Mutational analysis of a nanobody against a Moraxella plasmid stabilization protein

A phenylalanine set in a helix, among methionines and acidic side chains, marked the site studied on a plasmid stabilization protein from Moraxella. The binder was a 113-residue nanobody. All structures and binding effects described here were computed rather than measured.

Target sequence: MSDYHIEYSPESQLNLEKIAQYYVDVLGYEQAMNLMERIFVAIDSLSFMPMRCPKVHWHSHIHKLVVPSLPYVAYFTISQNPINRVEILQIMHGSKSDAKLIEHYQGFTAF

Starting nanobody: QVQLQESGGGLVQPGGSLRLSCAASGTTKFYFLNGWYRQAPGKERELVASIVGEILTLYAESVEGRFTISRDNVKNTLYLQMNSLKPEDTAMYYCRDRFRDSWGQGTQVTVSS

A model of the two together, with the target as the first chain:
Amino acid sequence: MSDYHIEYSPESQLNLEKIAQYYVDVLGYEQAMNLMERIFVAIDSLSFMPMRCPKVHWHSHIHKLVVPSLPYVAYFTISQNPINRVEILQIMHGSKSDAKLIEHYQGFTAF
Amino acid sequence: QVQLQESGGGLVQPGGSLRLSCAASGTTKFYFLNGWYRQAPGKERELVASIVGEILTLYAESVEGRFTISRDNVKNTLYLQMNSLKPEDTAMYYCRDRFRDSWGQGTQVTVSS
């Protein structure tokens, strides 16, 4: 019984910054923080049994989490060596095509 | 329930610096949603700086470039480094945990010659 440590890739950090700035601009500070809280709470849930989330069909090691009640998807990998770890690769709006993700990550597991 | 305690306030001359601390007791994984607020006499409490998750920091325009928020997750402590202080920064400063809807008792910062 071990919790997973969650890490954010540079790309996912940039995704979150853009999402936060968008909501600040459109909704103001407090409402933006409420929405960002929901995204982070959903991602934090991956510290427990992250393998419950399905893998994407185009990659053997990438999983996805659909954020409840929001149009965002977090893409992540799971590892257990040397420690239990979840790495968040991208956080993207669910309406966007997977094409760029597929192209970017095709060689990820070749290493 | 998280309990928050601010410290590090005091009297300082214009242009000076102070470092505020907010120590937390209890489970702290959700401290990534913490922030600093301030309230001057006769004014509404306003946001100064916040951390969103483990990675995103946001600042009020009036303090951007002068104040820096940071967090030590091992010590369960939130910090606010305040540089180039101005008389307009005089206020009671509060830390807040948005997830637990918790506030500290406040620490006074007074900037005057």

Residues were numbered sequentially along each chain, not by an antibody scheme. All mutations were in the binder, and each variant was built on and compared with the best design so far.

The first variant changed serine 50 to isoleucine, glycine 53 to leucine and glutamate 54 to valine in CDR2, and arginine 96 to tyrosine in CDR3. The starting design could not be placed reliably on the target, so none had known contacts. The variant was predicted to grip about as tightly as the start. Its placement stayed uncertain, and it was dropped.

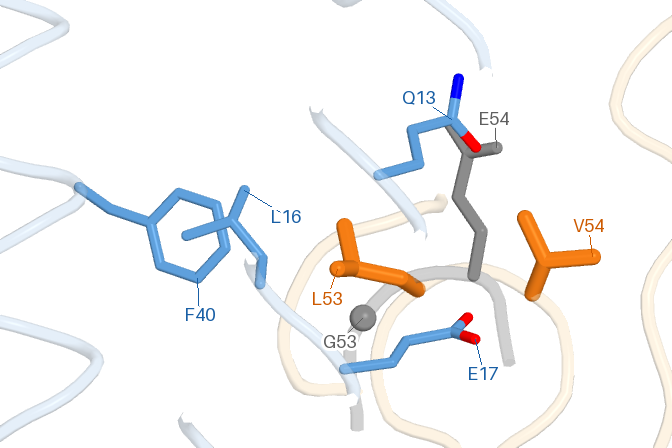
Glycine 53 to leucine and glutamate 54 to valine near the target's Gln13, Leu16, Glu17 and Phe40, with old side chains gray, new ones orange and target residues blue. Dashes in these pictures mark polar contacts in a single prediction; a bond that most other predictions lack is treated as absent in the text.

The next variant changed phenylalanine 99 to tyrosine in CDR3, again with no established contacts. Its predicted hold was neither firmer nor looser. The added hydroxyl brought no defined binding mode and was not kept.

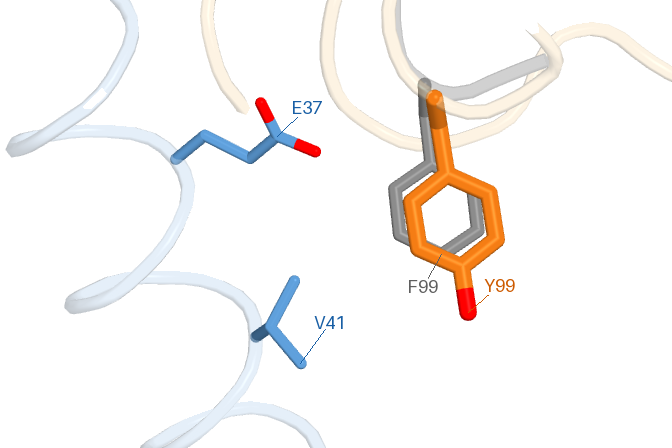
Phenylalanine 99 to tyrosine, with the target's Glu37 and Val41.

Leucine 33 to lysine altered a CDR1 residue whose partners were likewise unknown. The predicted effect was far stronger binding, and this became the best design so far. The nanobody now took a definite position, with its Lys33 lying against the target's Glu37 in a salt bridge. A positive charge probably suited this acidic patch as leucine could not.

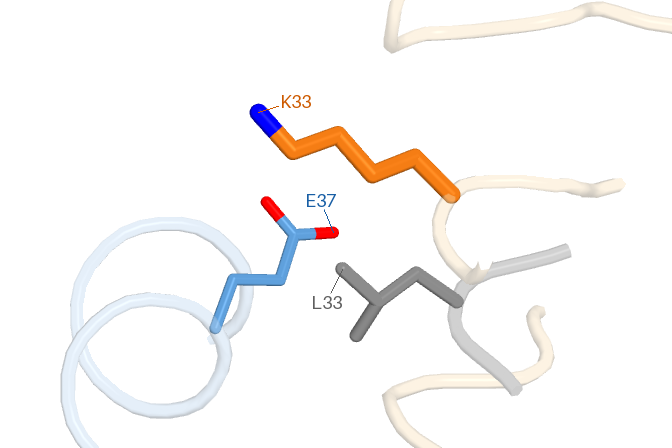
Leucine 33 to lysine, with the target's Glu37.

Arginine 98 to glutamate reversed a CDR3 charge. The arginine had formed salt bridges with the target's Glu30 and Glu37, rested on Met33 and hydrogen-bonded to Asn34. The variant was expected to rank far below the best design so far and had no dependable placement. A carboxylate facing those glutamates was probably repelled.

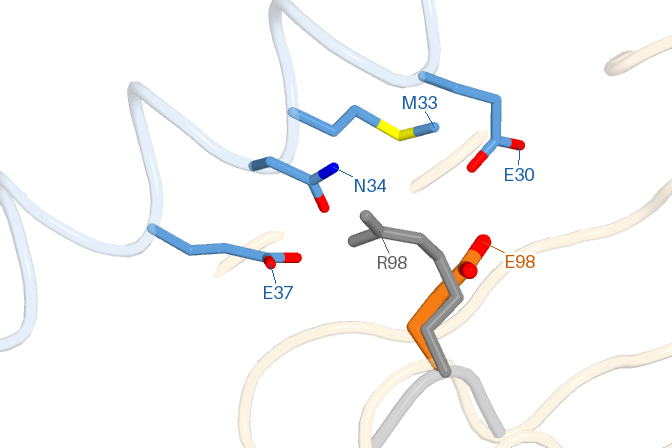
Arginine 98 to glutamate, with the target's Glu30, Met33, Asn34 and Glu37.

Phenylalanine 32 to glycine removed a CDR1 ring that only grazed the target's Asp44. Computed binding came out far weaker, and the binding mode became undefined. So slight a contact did not explain the loss.

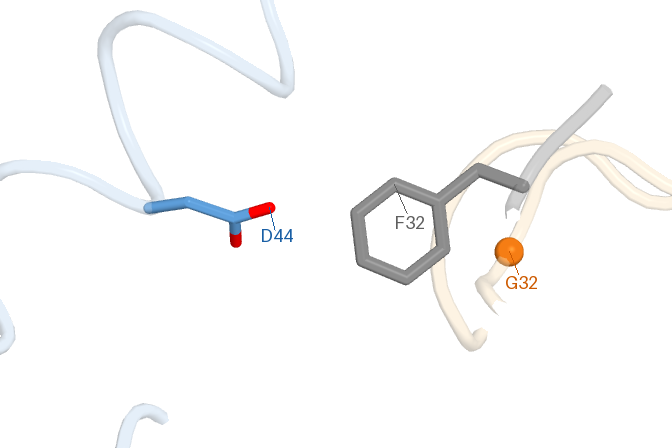
Phenylalanine 32 to glycine, with the target's Asp44.

Isoleucine 55 to serine replaced a CDR2 side chain nestled against the target's Tyr8, Gln13, Leu16 and Phe40. The binder was predicted to grip far more loosely, with no settled position. A small polar residue probably could not fill this largely hydrophobic pocket.

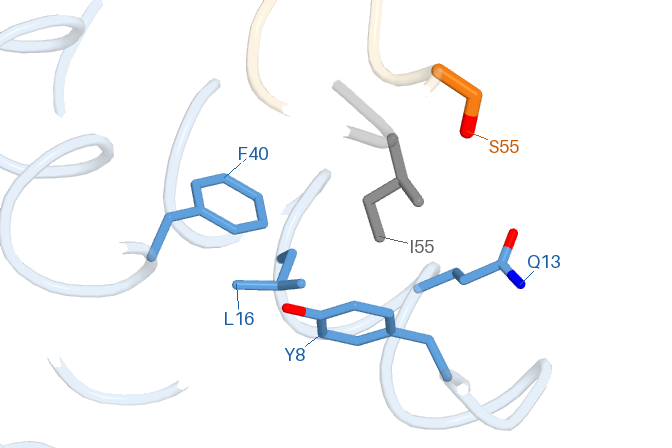
Isoleucine 55 to serine, with the target's Tyr8, Gln13, Leu16 and Phe40.

Another variant combined lysine 33 to leucine, glutamate 54 to alanine and arginine 98 to alanine. Both basic residues had paired with the target's Glu37, the arginine also with Glu30, while the glutamate had no stable partner. The predicted hold was far looser, and the docking uncertain. Leaving Glu37 without either positive partner was a plausible cause, although no mutation was isolated.

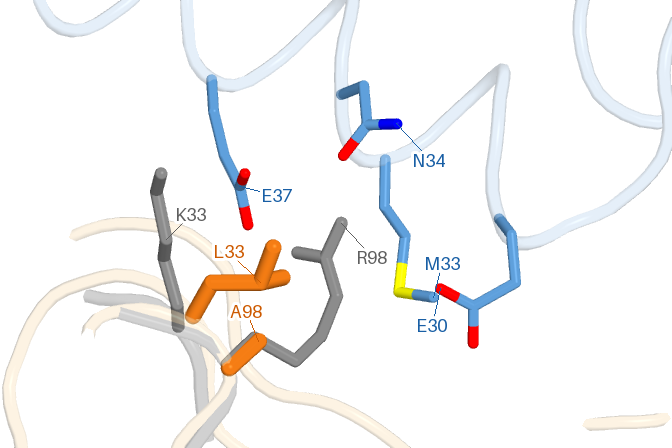
Arginine 98 to alanine and lysine 33 to leucine, with the target's Glu30, Met33, Asn34 and Glu37.

Phenylalanine 32 to asparagine was tested with serine 50 to tryptophan, glycine 53 to tyrosine and leucine 56 to valine. The first three residues had brushed the target's Asp44, Met33 and Phe40, respectively, and the leucine had lain against Glu17, Ala20, Met36 and Phe40. The modelled effect was far weaker binding, with no reliable placement. The new rings may have crowded the interface, or valine may have been too short.

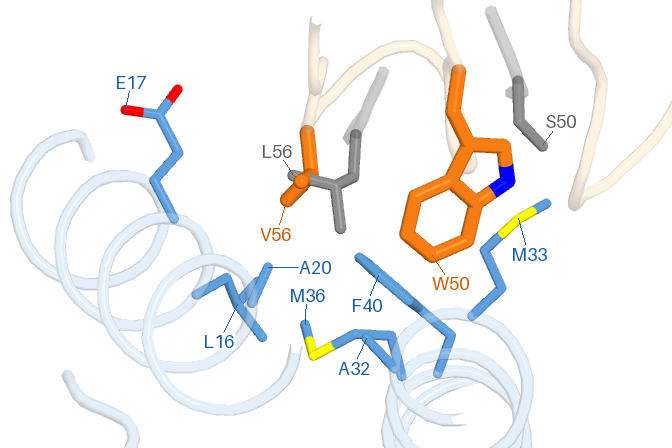
Leucine 56 to valine and serine 50 to tryptophan, with target residues including Leu16, Ala20, Met33, Met36 and Phe40.

The following variant carried isoleucine 55 to threonine, leucine 56 to phenylalanine, arginine 96 to proline and arginine 98 to proline. The CDR2 pair had flanked the target's Phe40, and both arginines had formed salt bridges with its Glu30. The variant was predicted to rank far below the best design so far and could not be positioned with confidence. Altered hydrophobic packing, lost charges and a distorted CDR3 backbone could each have contributed.

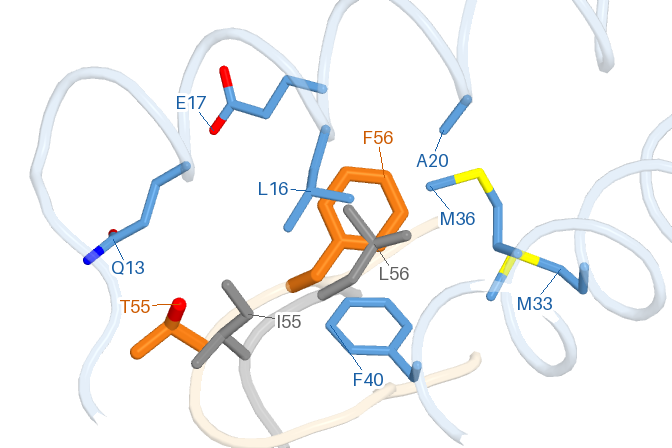
Leucine 56 to phenylalanine and isoleucine 55 to threonine, with target residues including Gln13, Leu16, Met36 and Phe40.

Tyrosine 31 to valine, arginine 98 to alanine and phenylalanine 99 to valine were made together. Only the arginine had engaged the target steadily, at Glu30, Met33, Asn34 and Glu37. Computed binding came out far weaker, with the orientation unresolved. This design may have depended on the arginine's salt bridges, but the effects could not be separated.

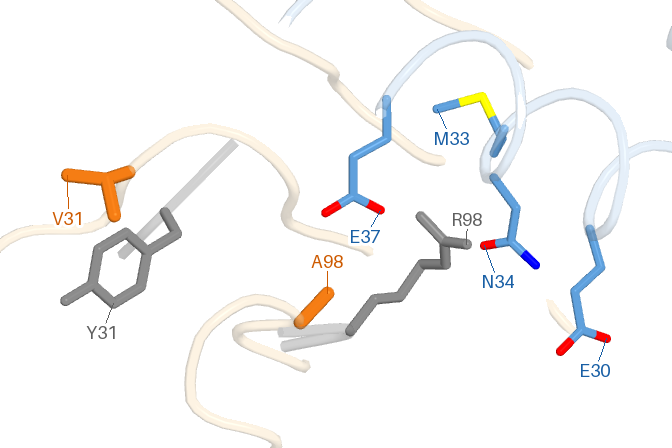
Arginine 98 to alanine and tyrosine 31 to valine, with the target's Glu30, Met33, Asn34 and Glu37.

Phenylalanine 30 to arginine and tyrosine 31 to valine in CDR1 were combined with glutamate 54 to alanine. None of the old residues had a lasting target contact. The variant was predicted to grip more tightly and became the best design so far. The binder's Ala54 lightly touched the target's Tyr8 and Phe40, while its Arg30 and Val31 found no steady partner. Removing a charge beside those rings may have helped, though the contacts explained little.

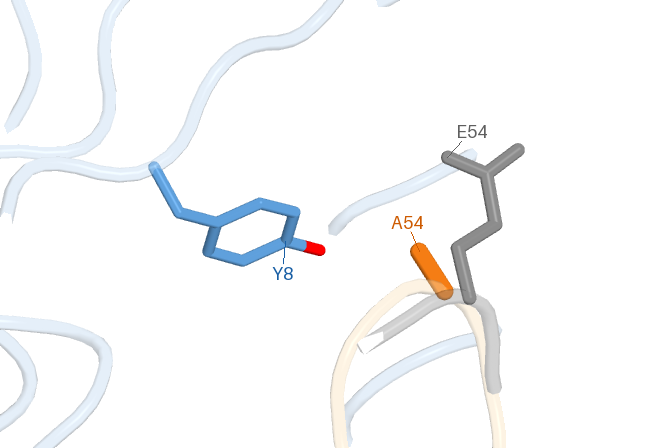
Glutamate 54 to alanine, with the target's Tyr8.

Leucine 56 to isoleucine reshaped the side chain lying against the target's Glu17, Ala20, Met36 and Phe40. The predicted hold was looser. Isoleucine kept Glu17 and Phe40 and gained Leu16 but lost Ala20 and Met36, while the binder's Leu58 gained the target's Val24. Branching nearer the backbone probably fitted this groove less well, and leucine was retained.

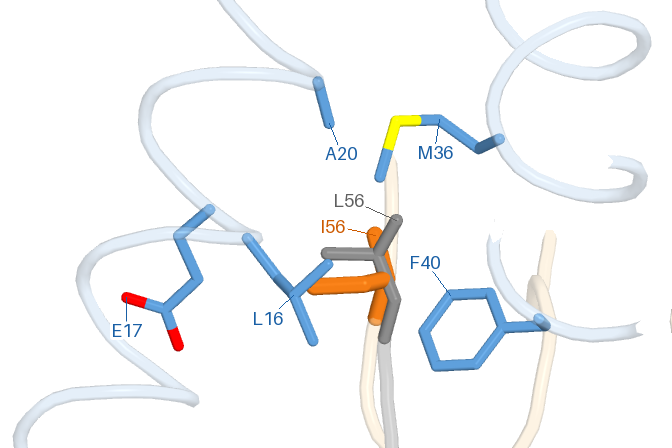
Leucine 56 to isoleucine, with the target's Leu16, Glu17, Ala20, Met36 and Phe40.

The next variant changed lysine 33 to asparagine, serine 50 to phenylalanine, leucine 56 to histidine and arginine 96 to asparagine. The lysine and arginine had paired with the target's Glu37 and Glu30, the serine had grazed Met33, and the leucine had filled the groove by Met36. The predicted effect was far weaker binding, without a defined complex. Lost salt bridges and a polar ring in the groove were both plausible causes.

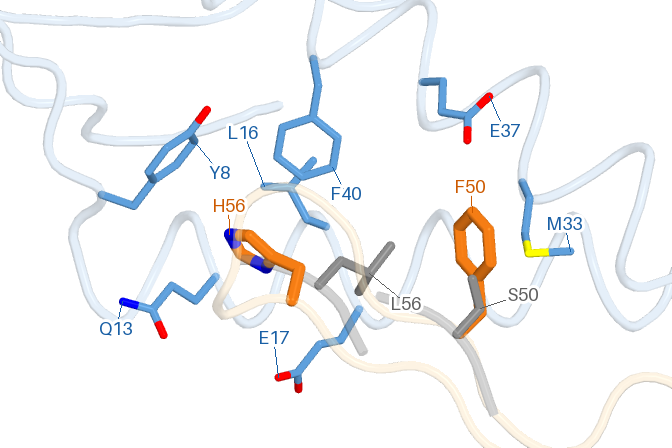
Leucine 56 to histidine and serine 50 to phenylalanine, with target residues including Leu16, Glu17, Met33 and Phe40.

Lysine 33 to leucine, isoleucine 55 to serine, threonine 57 to lysine and arginine 98 to alanine followed. The old lysine and arginine had paired with the target's Glu37, the isoleucine had occupied the Tyr8 pocket, and the threonine had no stable contact. The variant was expected to rank far below the best design so far, and its placement was unreliable. It probably weakened the charged and hydrophobic contacts at once.

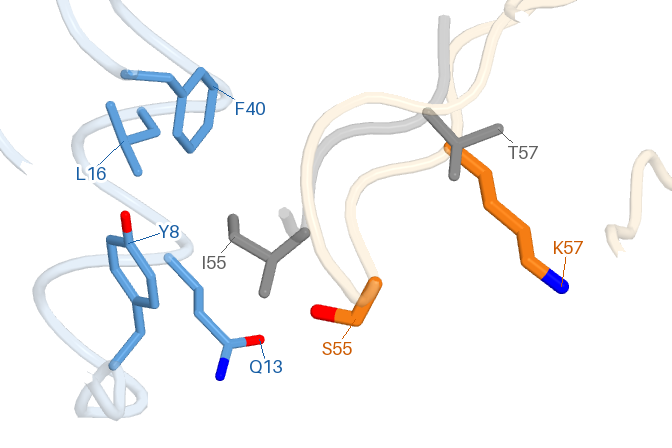
Isoleucine 55 to serine and threonine 57 to lysine, with the target's Tyr8, Gln13, Leu16 and Phe40.

Lysine 29 to proline, phenylalanine 32 to glycine, alanine 54 to proline and phenylalanine 99 to valine were then combined. Only the alanine had touched the target consistently, skimming Tyr8 and Phe40. Computed binding came out stronger, making this the best design so far. The binder's Pro54 sat firmly against both rings and its Gly32 grazed Glu37. Its Pro29 and Val99 had no steady partners, and its Leu58 lost the target's Met33. Proline's nonpolar ring plausibly suited the aromatic surface, although its share of the gain was not isolated. Glycine 32, costly earlier, was tolerated in this setting.

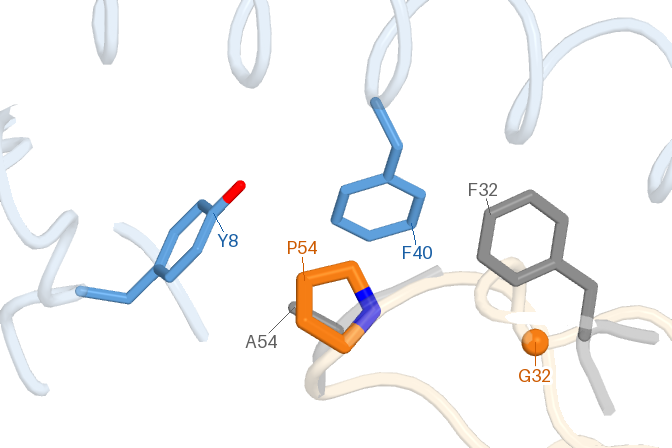
Alanine 54 to proline and phenylalanine 32 to glycine, with the target's Tyr8 and Phe40.

Lysine 33 to isoleucine, proline 54 to glutamate and isoleucine 55 to serine replaced a salt-bridge partner of the target's Glu37 and two residues covering its Tyr8 and Phe40. The binder was predicted to grip more loosely, and it shifted on the target. Its Ile33 met Met33, Met36, Glu37 and Phe40, its Glu54 lay on Gln13, and both its Glu54 and Ser55 hydrogen-bonded to Glu17. The binder's Val31 and Ser50 reached the target's Tyr8 and Tyr29, respectively, but its Tyr37 lost a hydrogen bond to Glu30 and its Leu56 left Met36 and Phe40. The new contacts apparently did not repay those lost.

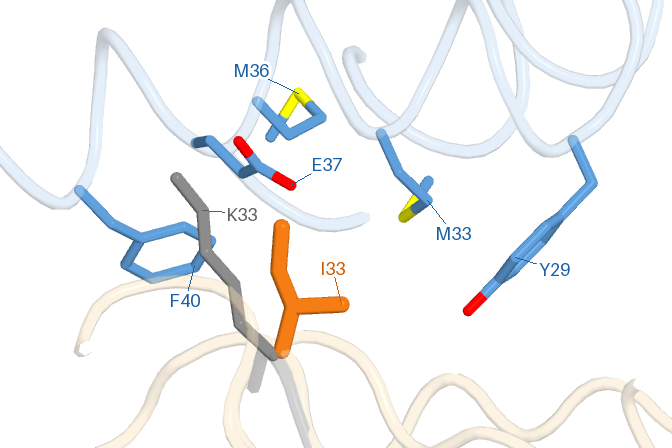
Lysine 33 to isoleucine, with the target's Tyr29, Met33, Met36, Glu37 and Phe40.

Arginine 98 to alanine was next made alone. The arginine now rested on the target's Met33, hydrogen-bonded to Asn34 and paired with Glu37. The predicted hold was firmer, and this became the best design so far. Alanine made no steady contact, but the binder's Arg30 gained a salt bridge to the target's Asp44 and a hydrogen bond to Ser47, and its Val31 reached Phe40. Removing the long side chain may have let the remodelled CDR1 settle closer. Earlier variants carrying this mutation had different CDR1 sequences and other simultaneous changes.

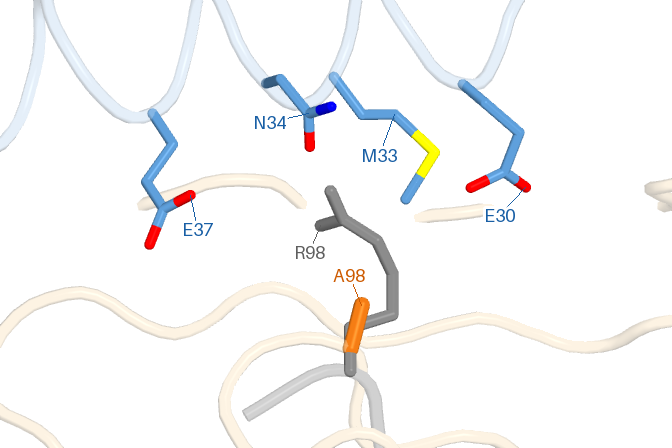
Arginine 98 to alanine, with the target's Glu30, Met33, Asn34 and Glu37.

Tyrosine 59 to phenylalanine altered a CDR2 residue whose backbone hydrogen-bonded to the target's Tyr29. Binding was expected to be neither stronger nor weaker. The bond persisted, presumably because it did not involve the hydroxyl, and tyrosine was kept.

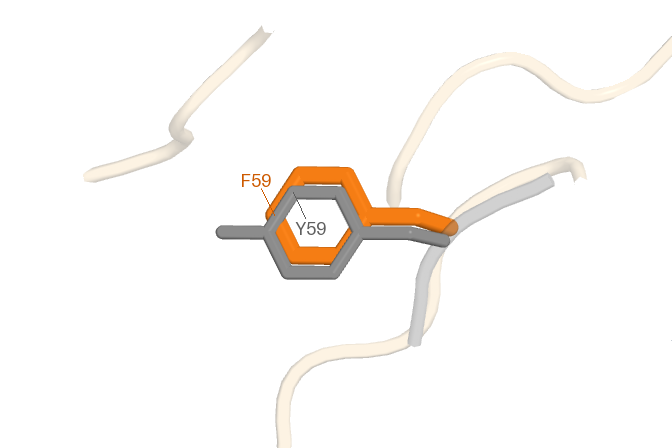
Tyrosine 59 to phenylalanine, with no target residue close enough to be drawn.

Serine 50 to glycine removed a small side chain resting on the target's Met33. The variant was predicted to rank alongside the best design so far. Glycine only grazed Met33, suggesting that the contact contributed little, and serine was kept.

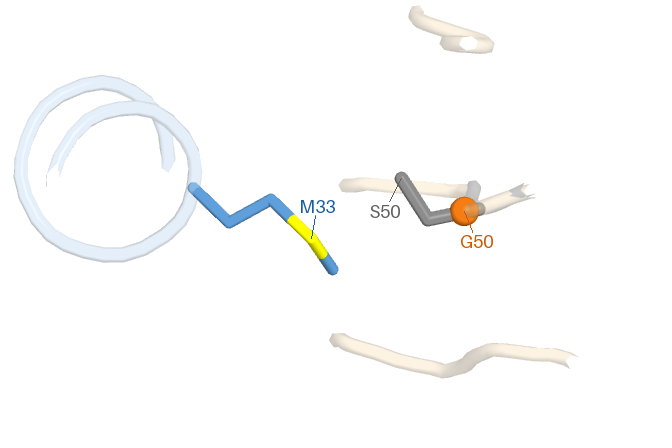
Serine 50 to glycine, with the target's Met33.

The best design overall was the variant made by the lone arginine 98 to alanine mutation. It carried Pro29, Arg30, Val31, Gly32, Lys33, Pro54, Ala98 and Val99 in place of the starting residues, and was predicted to bind far better than the start, through a confidently modelled interface.

Final nanobody: QVQLQESGGGLVQPGGSLRLSCAASGTTPRVGKNGWYRQAPGKERELVASIVGPILTLYAESVEGRFTISRDNVKNTLYLQMNSLKPEDTAMYYCRDAVRDSWGQGTQVTVSS

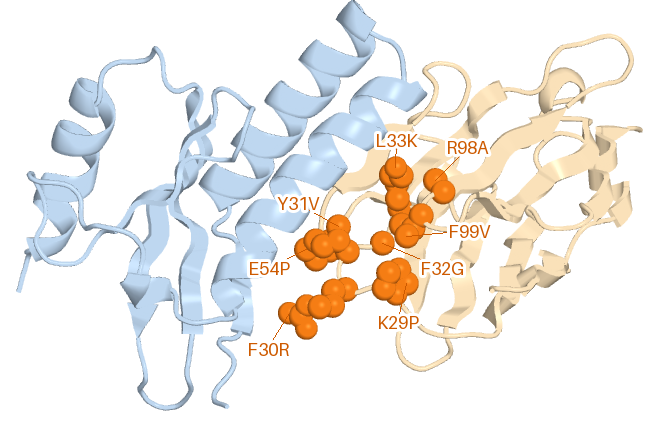
The final complex, with the target pale blue, the binder pale orange and side chains differing from the start as orange spheres.

The predictions favored a hydrophobic CDR2 covering the target's Phe40 and its neighbors. The binder's Ile55 filled the pocket by Tyr8 and Leu16, its Leu56 reached Ala20 and Met36, and its Val31, Val52 and Pro54 added nonpolar cover. Around this core they favored positive side chains facing the target's acids: Lys33 at Glu37, Arg30 at Asp44 and Arg96 at Glu30. The binder's Leu58 on Val24, framework Leu47 on Tyr29 and framework Tyr37 on Glu30 completed the rim. Position 59 contributed through its backbone, position 50 accepted serine or glycine, and position 98 was better as alanine in the remodelled design. The predictions disfavored a small polar residue at binder position 55, even a close substitute for leucine at 56, an acid at 98, and combinations that removed Lys33 or put a large ring at 50.